The starting design is a 118-residue nanobody directed at a polymerase nucleotidyl transferase domain-containing protein from Sphingobacteriales. All structures here are computed rather than measured, so read every effect on binding as a prediction.

Target sequence: MLVFNHHGHLIPNTNIKSNLLEFQVEFVDKINTPRRYELFAKYNHYSSSLKAVLNELPLLQWIDGSFVTKKAAPGDIDLVTFIDDRSVNLLGGAIEQFKYPFSMEIYGVDAYLVKTYRREDKKYPLYIGDSMYWMNSFDKTQSGRNGKKLPKGFLEIIY

Starting nanobody: QVKLEESGGGLVQAGGSLRLSCAASGSINSNLVVGWFRQAPGKEREFVADIPLFATFEYYADSVKGRFTIYRDNYKNTVYLQMNSLKPEDTAVYYCNALNYKTTEDYWGQGTQVTVSS

Backbone model:
């Protein structure tokens, strides 16, 4: 079950394993605002479009931003999708629509991609480094009025 | 400058369980990914699973997904491999490994034998 602190932030401040149903129920249906339904529809459009070009392979995603808090009217949805290097290379330029800035322009989501590599690949450290970069970005708020970033969790979903 | 000490190996019947431990010491830092490889007789060493020492995302080889679980103790520099539903083909020497993902240096333990009898 998802746990929140008094700021409405997920705890612990890490990738919290969840699923699409829990994501929808907790952050759309229970909070029940027009903005959240609108953003969730954009998220589904983005994710289903990406899944289609990847031949319906499951999508491992990290989902962050004010959408995965108790805030009634979040601004957008921030997410990262992890995709193996061979799939990215096969798609070539077709993958560009799913990366910022085109992910925002076309789908209305602030979305990024991380290439994954097998452990035996000499590029595996790059995948770990990218994963750690997004972990460190997503496990805290943006700077507040006093320049402080507060710890918060984010969701890990398989679409 | 990172030292790894494995424990928990042994003999178990097929369908059984074992838990391996890997204690890391020395120059521990936030760039380490700690995990397990295994090598069966006459075969090449293969990846099993790993986890960054200061994060909670895990990686598994396909052959062990759903049967093995890697995790760490938040207050110890120790990584565990819980092995369930063991099969004779899981028989191997299991090696702890630490990768510094910034420098690409690897550190290896001495290995612990796991034997699964039919």
């Amino acid at each position: 079950m998802l746990v929140f602190n008094h700021h409405g932030h997920l705890i612990p401040n890490t990738n919290i394993k969840s699923n699409l149903l829990e994501f929808q129920v907790e952050f759309v249906d229970k909070i029940n605002t027009p903005r959240r339904y609108e953003l969730f529809a954009k998220y589904n459009h983005y994710s289903s479009s990406l899944k289609a070009v990847l031949n319906e392979l499951p999508l491992l995603q990290w989902i962050d931003g004010s959408f995965v808090t108790k805030k009634a009217a979040p601004g957008d949805i921030d997410l990262v999708t992890f995709i193996d290097d061979r799939s990215v290379n096969l798609l070539g330029g077709a993958i560009e629509q799913f990366k910022y800035p085109f992910s925002m322009e076309i789908y209305g989501v602030d979305a990024y991609l991380v290439k994954t590599y097998r452990r035996e690949d000499k590029k595996y450290p790059l995948y770990i480094g990218d994963s750690m970069y997004w972990m460190n970005s997503f496990d805290k708020t943006q700077s507040g009025r006093n320049g402080k970033k507060l710890p918060k969790g984010f969701l890990e979903i398989i679409y | 400058q990172v030292k790894l000490e494995e424990s928990g190996g042994g003999l178990v019947q097929a369908g059984g369980s074992l838990r391996l431990s890997c204690a890391a010491s020395g120059s521990i830092n936030s760039n380490l990914v700690v995990g397990w490889f295994r090598q069966a007789p006459g075969k090449e060493r293969e990846f099993v699973a790993d986890i960054p020492l200061f994060a909670t995302f895990e990686y598994y080889a396909d052959s062990v997904k759903g049967r093995f679980t890697i995790y760490r103790d938040n207050y110890k520099n120790t990584v565990y491999l819980q092995m369930n539903s063991l099969k004779p083909e899981d028989t191997a020497v299991y090696y702890c490994n630490a990768l510094n993902y910034k420098t690409t240096e690897d550190y290896w333990g001495q290995g612990t034998q796991v034997t699964v009898s039919s």

Numbering runs sequentially along each chain, not by an antibody scheme. The nanobody's CDR loops lie against a target helix spanning Tyr124 to Met135, and CDR2 also reaches the target's strand residues Asn15, Lys17 and Trp62. From a target loop, Arg119 forms salt bridges with the nanobody's Asp50 and Asp106 and rests against framework residues Phe37 and Phe47. Each variant is compared with the incumbent, the best design so far.

## V33I

Val33, in CDR1, sits against Ile128 of the target helix, and V33I lengthens it by one carbon. The variant is predicted to be a much weaker binder than the starting design.

Ile33 still meets Ile128, but the nanobody's Tyr59 loses contact with target Tyr127. The extra bulk may disturb the neighboring packing.

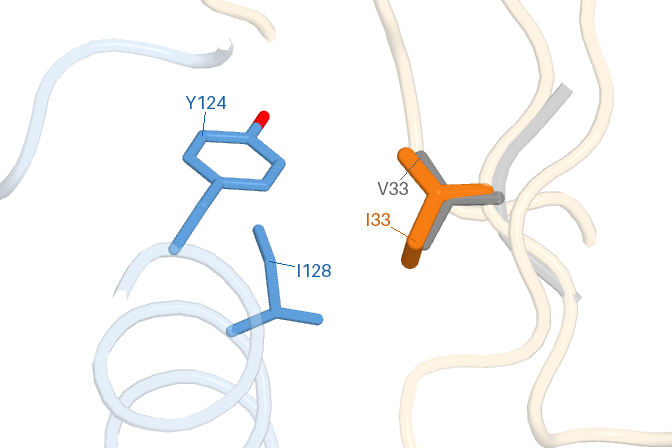
V33I near target Tyr124 and Ile128, with the old side chain gray, the new one orange and target residues blue. In every panel, a dashed line is a polar contact in that particular model; the description keeps to bonds found in a majority of the models.

## T56N

In CDR2, Thr56 hydrogen-bonds to the target's Thr14 and Asn15. T56N replaces its hydroxyl-bearing side chain with an amide. In the model, this stabilizes the complex, and the variant becomes the incumbent.

Asn56 makes a backbone hydrogen bond with Asn15, and the bond to Thr14 is gone. Asparagine tolerates more backbone shapes than threonine, which may help the loop settle against the strand.

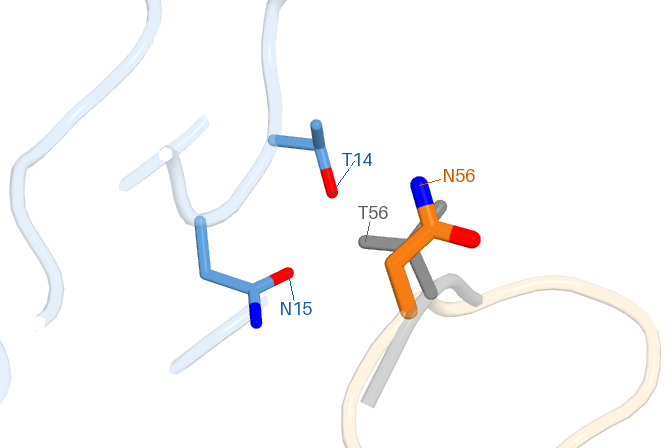
T56N beside target Thr14 and Asn15.

## F57H

Phe57 of CDR2 nestles among the target's Trp62, Ser131, Met132 and Met135. F57H gives it a smaller, polar ring. According to the prediction, this variant binds worse than the incumbent.

His57 touches target Trp62 and Phe82 and hydrogen-bonds to Tyr127, while the nanobody's Asp50 no longer packs against target Tyr124. The new bond probably fails to repay the cost of placing a polar group in greasy surroundings.

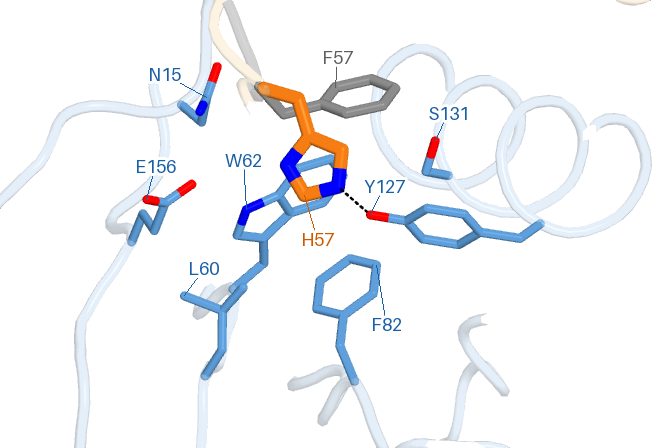
F57H among target Asn15, Leu60, Trp62, Phe82, Tyr127, Ser131 and Glu156.

## D50E

Asp50, at the base of CDR2, forms a salt bridge with target Arg119 and both hydrogen-bonds to and leans on Tyr124. D50E extends the acid by one methylene. The result is a stronger predicted binder, and the mutation joins T56N in the incumbent.

Glu50 keeps the same partners, but the pose shifts. The nanobody's Val33 gains a backbone hydrogen bond with Arg119, and its Phe54 settles onto target Ile128 and Ser131. Meanwhile its Phe47 leaves Arg119, and its Pro52 and Ala55 leave target Met132. The longer reach plausibly preserves the salt bridge while allowing a better overall fit.

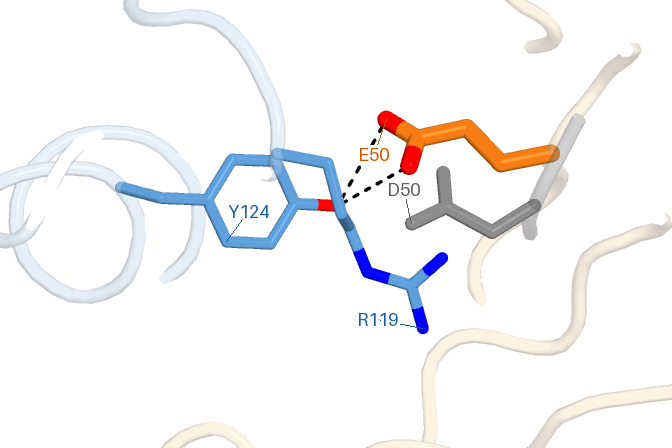
D50E with target Arg119 and Tyr124.

## F54Y

Phe54 in CDR2 now lies along the target helix, against Ile128, Ser131, Met132 and Met135. F54Y adds a hydroxyl to its ring. The computed effect is a strong destabilization of the complex.

Tyr54 holds no consistent contact with the target. This mostly nonpolar patch seems to lack either room or a partner for the hydroxyl.

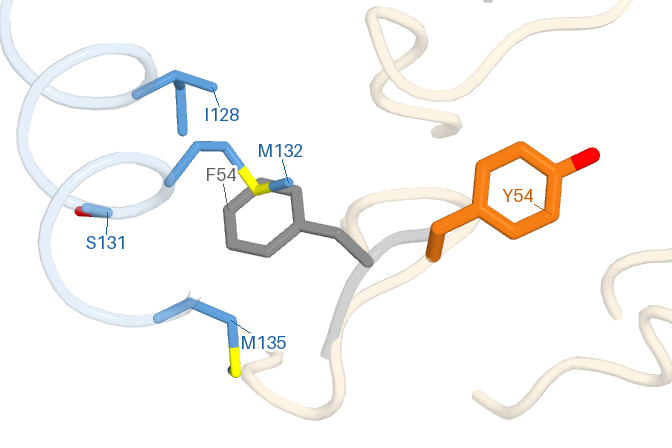
F54Y alongside target Ile128, Ser131, Met132 and Met135.

## Y101W

In CDR3, Tyr101 covers the target's Pro125, Ile128, Gly129 and Met132. Y101W enlarges the ring system. The prediction has this variant binding about as well as the incumbent, so Tyr101 stays.

Trp101 covers the same residues. Glycine likely leaves a flat spot on the helix that suits either ring, with little to gain from extra area.

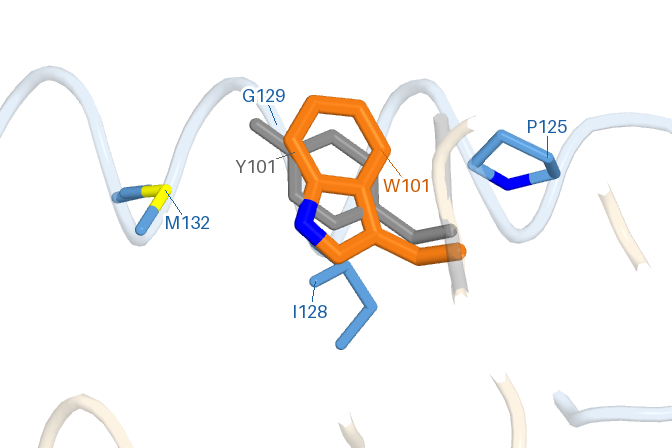
Y101W over target Pro125, Ile128, Gly129 and Met132.

## E58Q

Glu58 of CDR2 forms a salt bridge with target Lys17. E58Q keeps the shape and removes the charge. This variant is expected to be a far weaker binder than the incumbent.

Gln58 still hydrogen-bonds to Lys17, which suggests that the charge itself is what matters here.

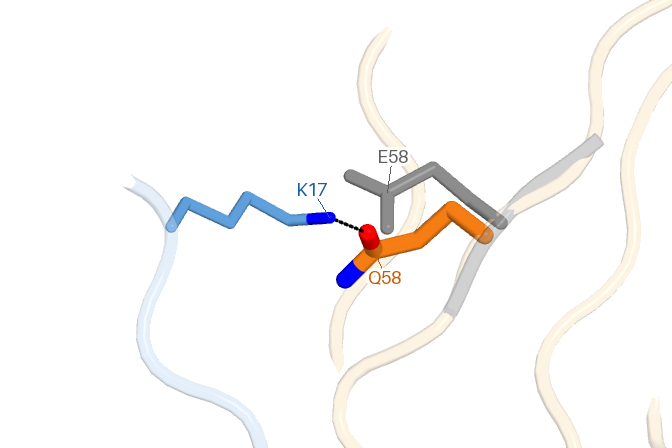
E58Q next to target Lys17.

## F57Q

In the incumbent's shifted pose, Phe57 occupies a pocket lined by the target's Leu60, Trp62, Phe82, Tyr127 and Glu156. F57Q substitutes a flexible amide. In the model, this destabilizes the complex.

Gln57 retains only Trp62. Like histidine, it is probably too polar for this largely hydrophobic lining.

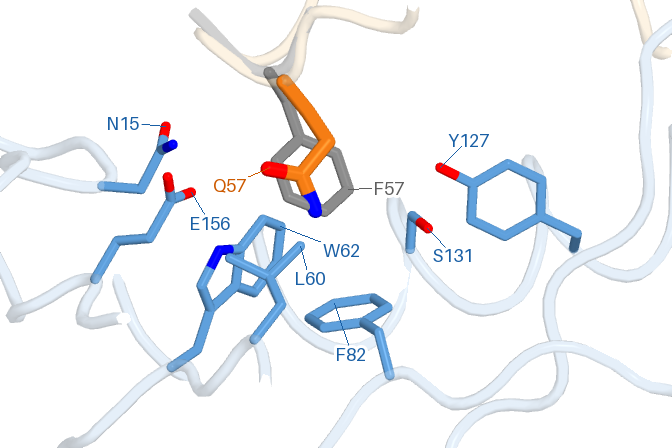
F57Q among target Asn15, Leu60, Trp62, Phe82, Tyr127, Ser131 and Glu156.

## N97Y

Asn97, at the start of CDR3, hydrogen-bonds to target Arg119. N97Y puts a large aromatic ring in its place. According to the prediction, the variant binds far worse than the incumbent.

The modeled placement becomes unreliable, so new contacts cannot be read. Crowding around the arginine is one possible cause.

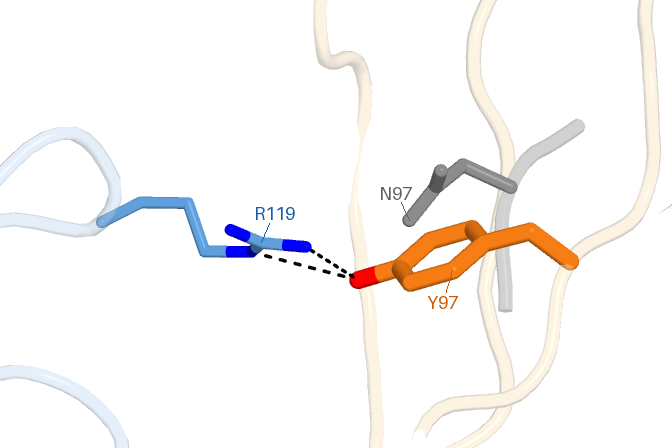
N97Y near target Arg119.

## Y101F

Y101F removes the hydroxyl from Tyr101, the CDR3 ring lying on target Pro125, Ile128, Gly129 and Met132. The variant comes out as a roughly equal binder in the prediction, and the incumbent stands.

Phe101 loses Pro125 but keeps the rest. Together with Y101W, this suggests that the patch accepts various aromatic faces and has little use for the hydroxyl.

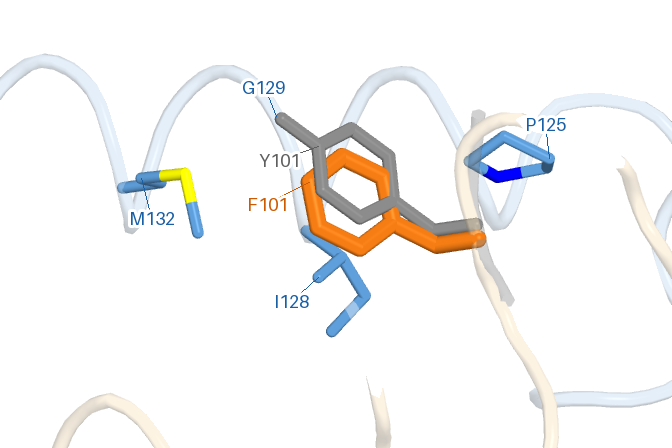
Y101F over target Pro125, Ile128, Gly129 and Met132.

## A55T

Ala55 in CDR2 only grazes the target's Thr14, Asn15 and Met135. A55T introduces a larger, branched side chain. This is predicted to destabilize the complex severely.

No trustworthy binding arrangement emerges, and alanine's faint contacts do not explain so large an effect. Threonine may clash with the target or distort the loop.

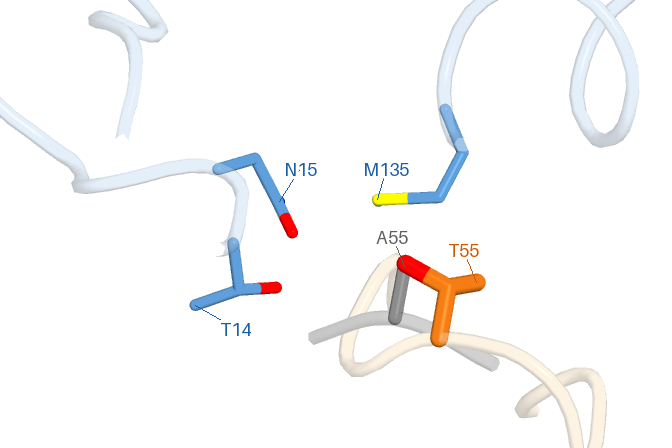
A55T near target Thr14, Asn15 and Met135.

## E50W

Glu50 pairs with target Arg119 and is hydrogen-bonded and packed against Tyr124. E50W trades the acid for a bulky, uncharged indole. The model has this variant binding much worse than the incumbent.

Where the nanobody sits becomes uncertain. Tryptophan cannot form the salt bridge that aspartate and glutamate both make, and it may also be too large; the variant does not separate these causes.

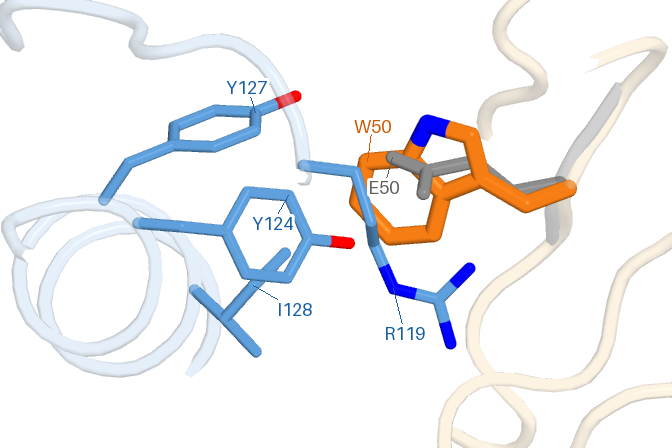
E50W, with the variant overlaid on the earlier design's pose, near target Arg119, Tyr124, Tyr127 and Ile128.

## F57I

F57I places a branched aliphatic side chain where Phe57 meets the target's Leu60, Trp62, Phe82, Tyr127 and Glu156. The variant is a far weaker predicted binder than the incumbent.

Ile57 touches only Trp62. Being hydrophobic is evidently not enough, and branching right beside the backbone may keep isoleucine from reaching into the pocket.

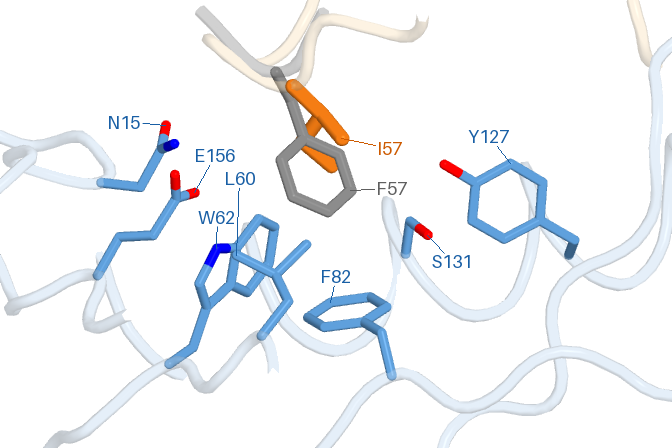
F57I among target Asn15, Leu60, Trp62, Phe82, Tyr127, Ser131 and Glu156.

## L99I

Leu99 in CDR3 rests against target Arg119 and Tyr124. L99I moves its branch point toward the backbone. The computed stability of the complex is essentially unchanged, and Leu99 is retained.

Ile99 keeps Arg119 and lets go of Tyr124, so that particular contact appears to contribute little.

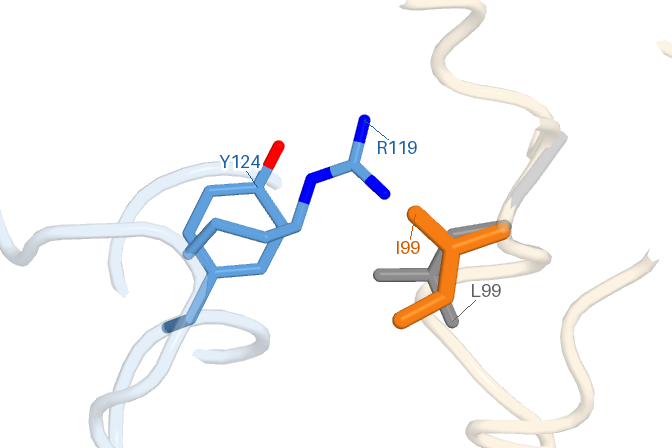
L99I with target Arg119 and Tyr124.

## F57L

F57L replaces the ring of Phe57, set among target Leu60, Trp62, Phe82, Tyr127 and Glu156, with a smaller aliphatic group. According to the prediction, this variant binds better than the incumbent, and it takes over.

Leu57 keeps Trp62, Phe82 and Tyr127, and the nanobody's Ala55 now packs against Trp62 too. Leucine is nonpolar, unlike histidine and glutamine, and branches farther out than isoleucine. It probably reaches the aromatic lining while letting the loop sit closer than phenylalanine allows.

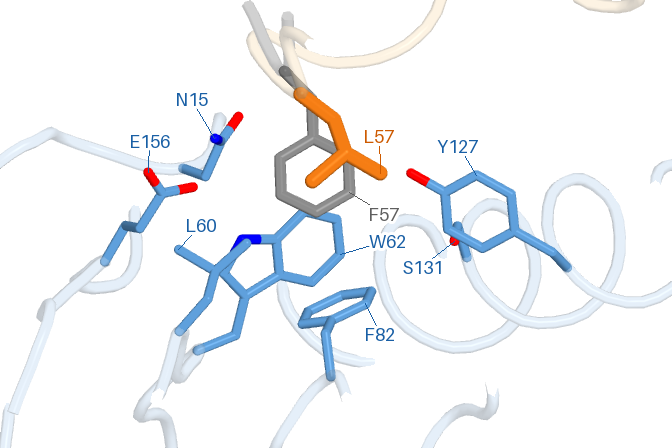
F57L among target Asn15, Leu60, Trp62, Phe82, Tyr127, Ser131 and Glu156.

## What the target wants

The best design overall is D50E/T56N/F57L. It is predicted to bind far better than the starting nanobody, with a confidently modeled interface.

Final nanobody: QVKLEESGGGLVQAGGSLRLSCAASGSINSNLVVGWFRQAPGKEREFVAEIPLFANLEYYADSVKGRFTIYRDNYKNTVYLQMNSLKPEDTAVYYCNALNYKTTEDYWGQGTQVTVSS

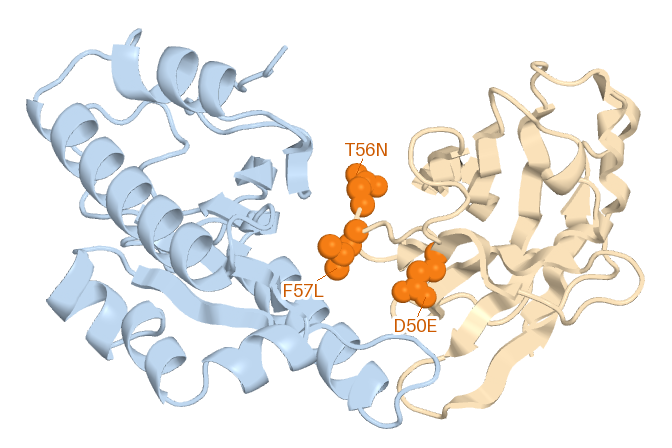
The whole final complex, with the target pale blue, the nanobody pale orange and side chains that differ from the start as orange spheres.

The predictions favor acids opposite the target's basic residues: glutamate at nanobody position 50 for Arg119, and at 58 for Lys17. They also favor asparagine at 97 beside Arg119 and at 56 along the target's Asn15 strand.

The hydrophobic surfaces call for specific shapes. Along the target helix, the models prefer valine at nanobody position 33 and phenylalanine at 54, while leucine at 57 best suits the pocket formed by target Trp62, Phe82 and Tyr127. Nanobody position 101 accepts tyrosine, tryptophan or phenylalanine, and 99 takes leucine or isoleucine.

The predictions argue against removing the charge at nanobody position 50 or 58, adding a hydroxyl at 54, placing histidine, glutamine or isoleucine at 57, and adding bulk at 33, 55 or 97.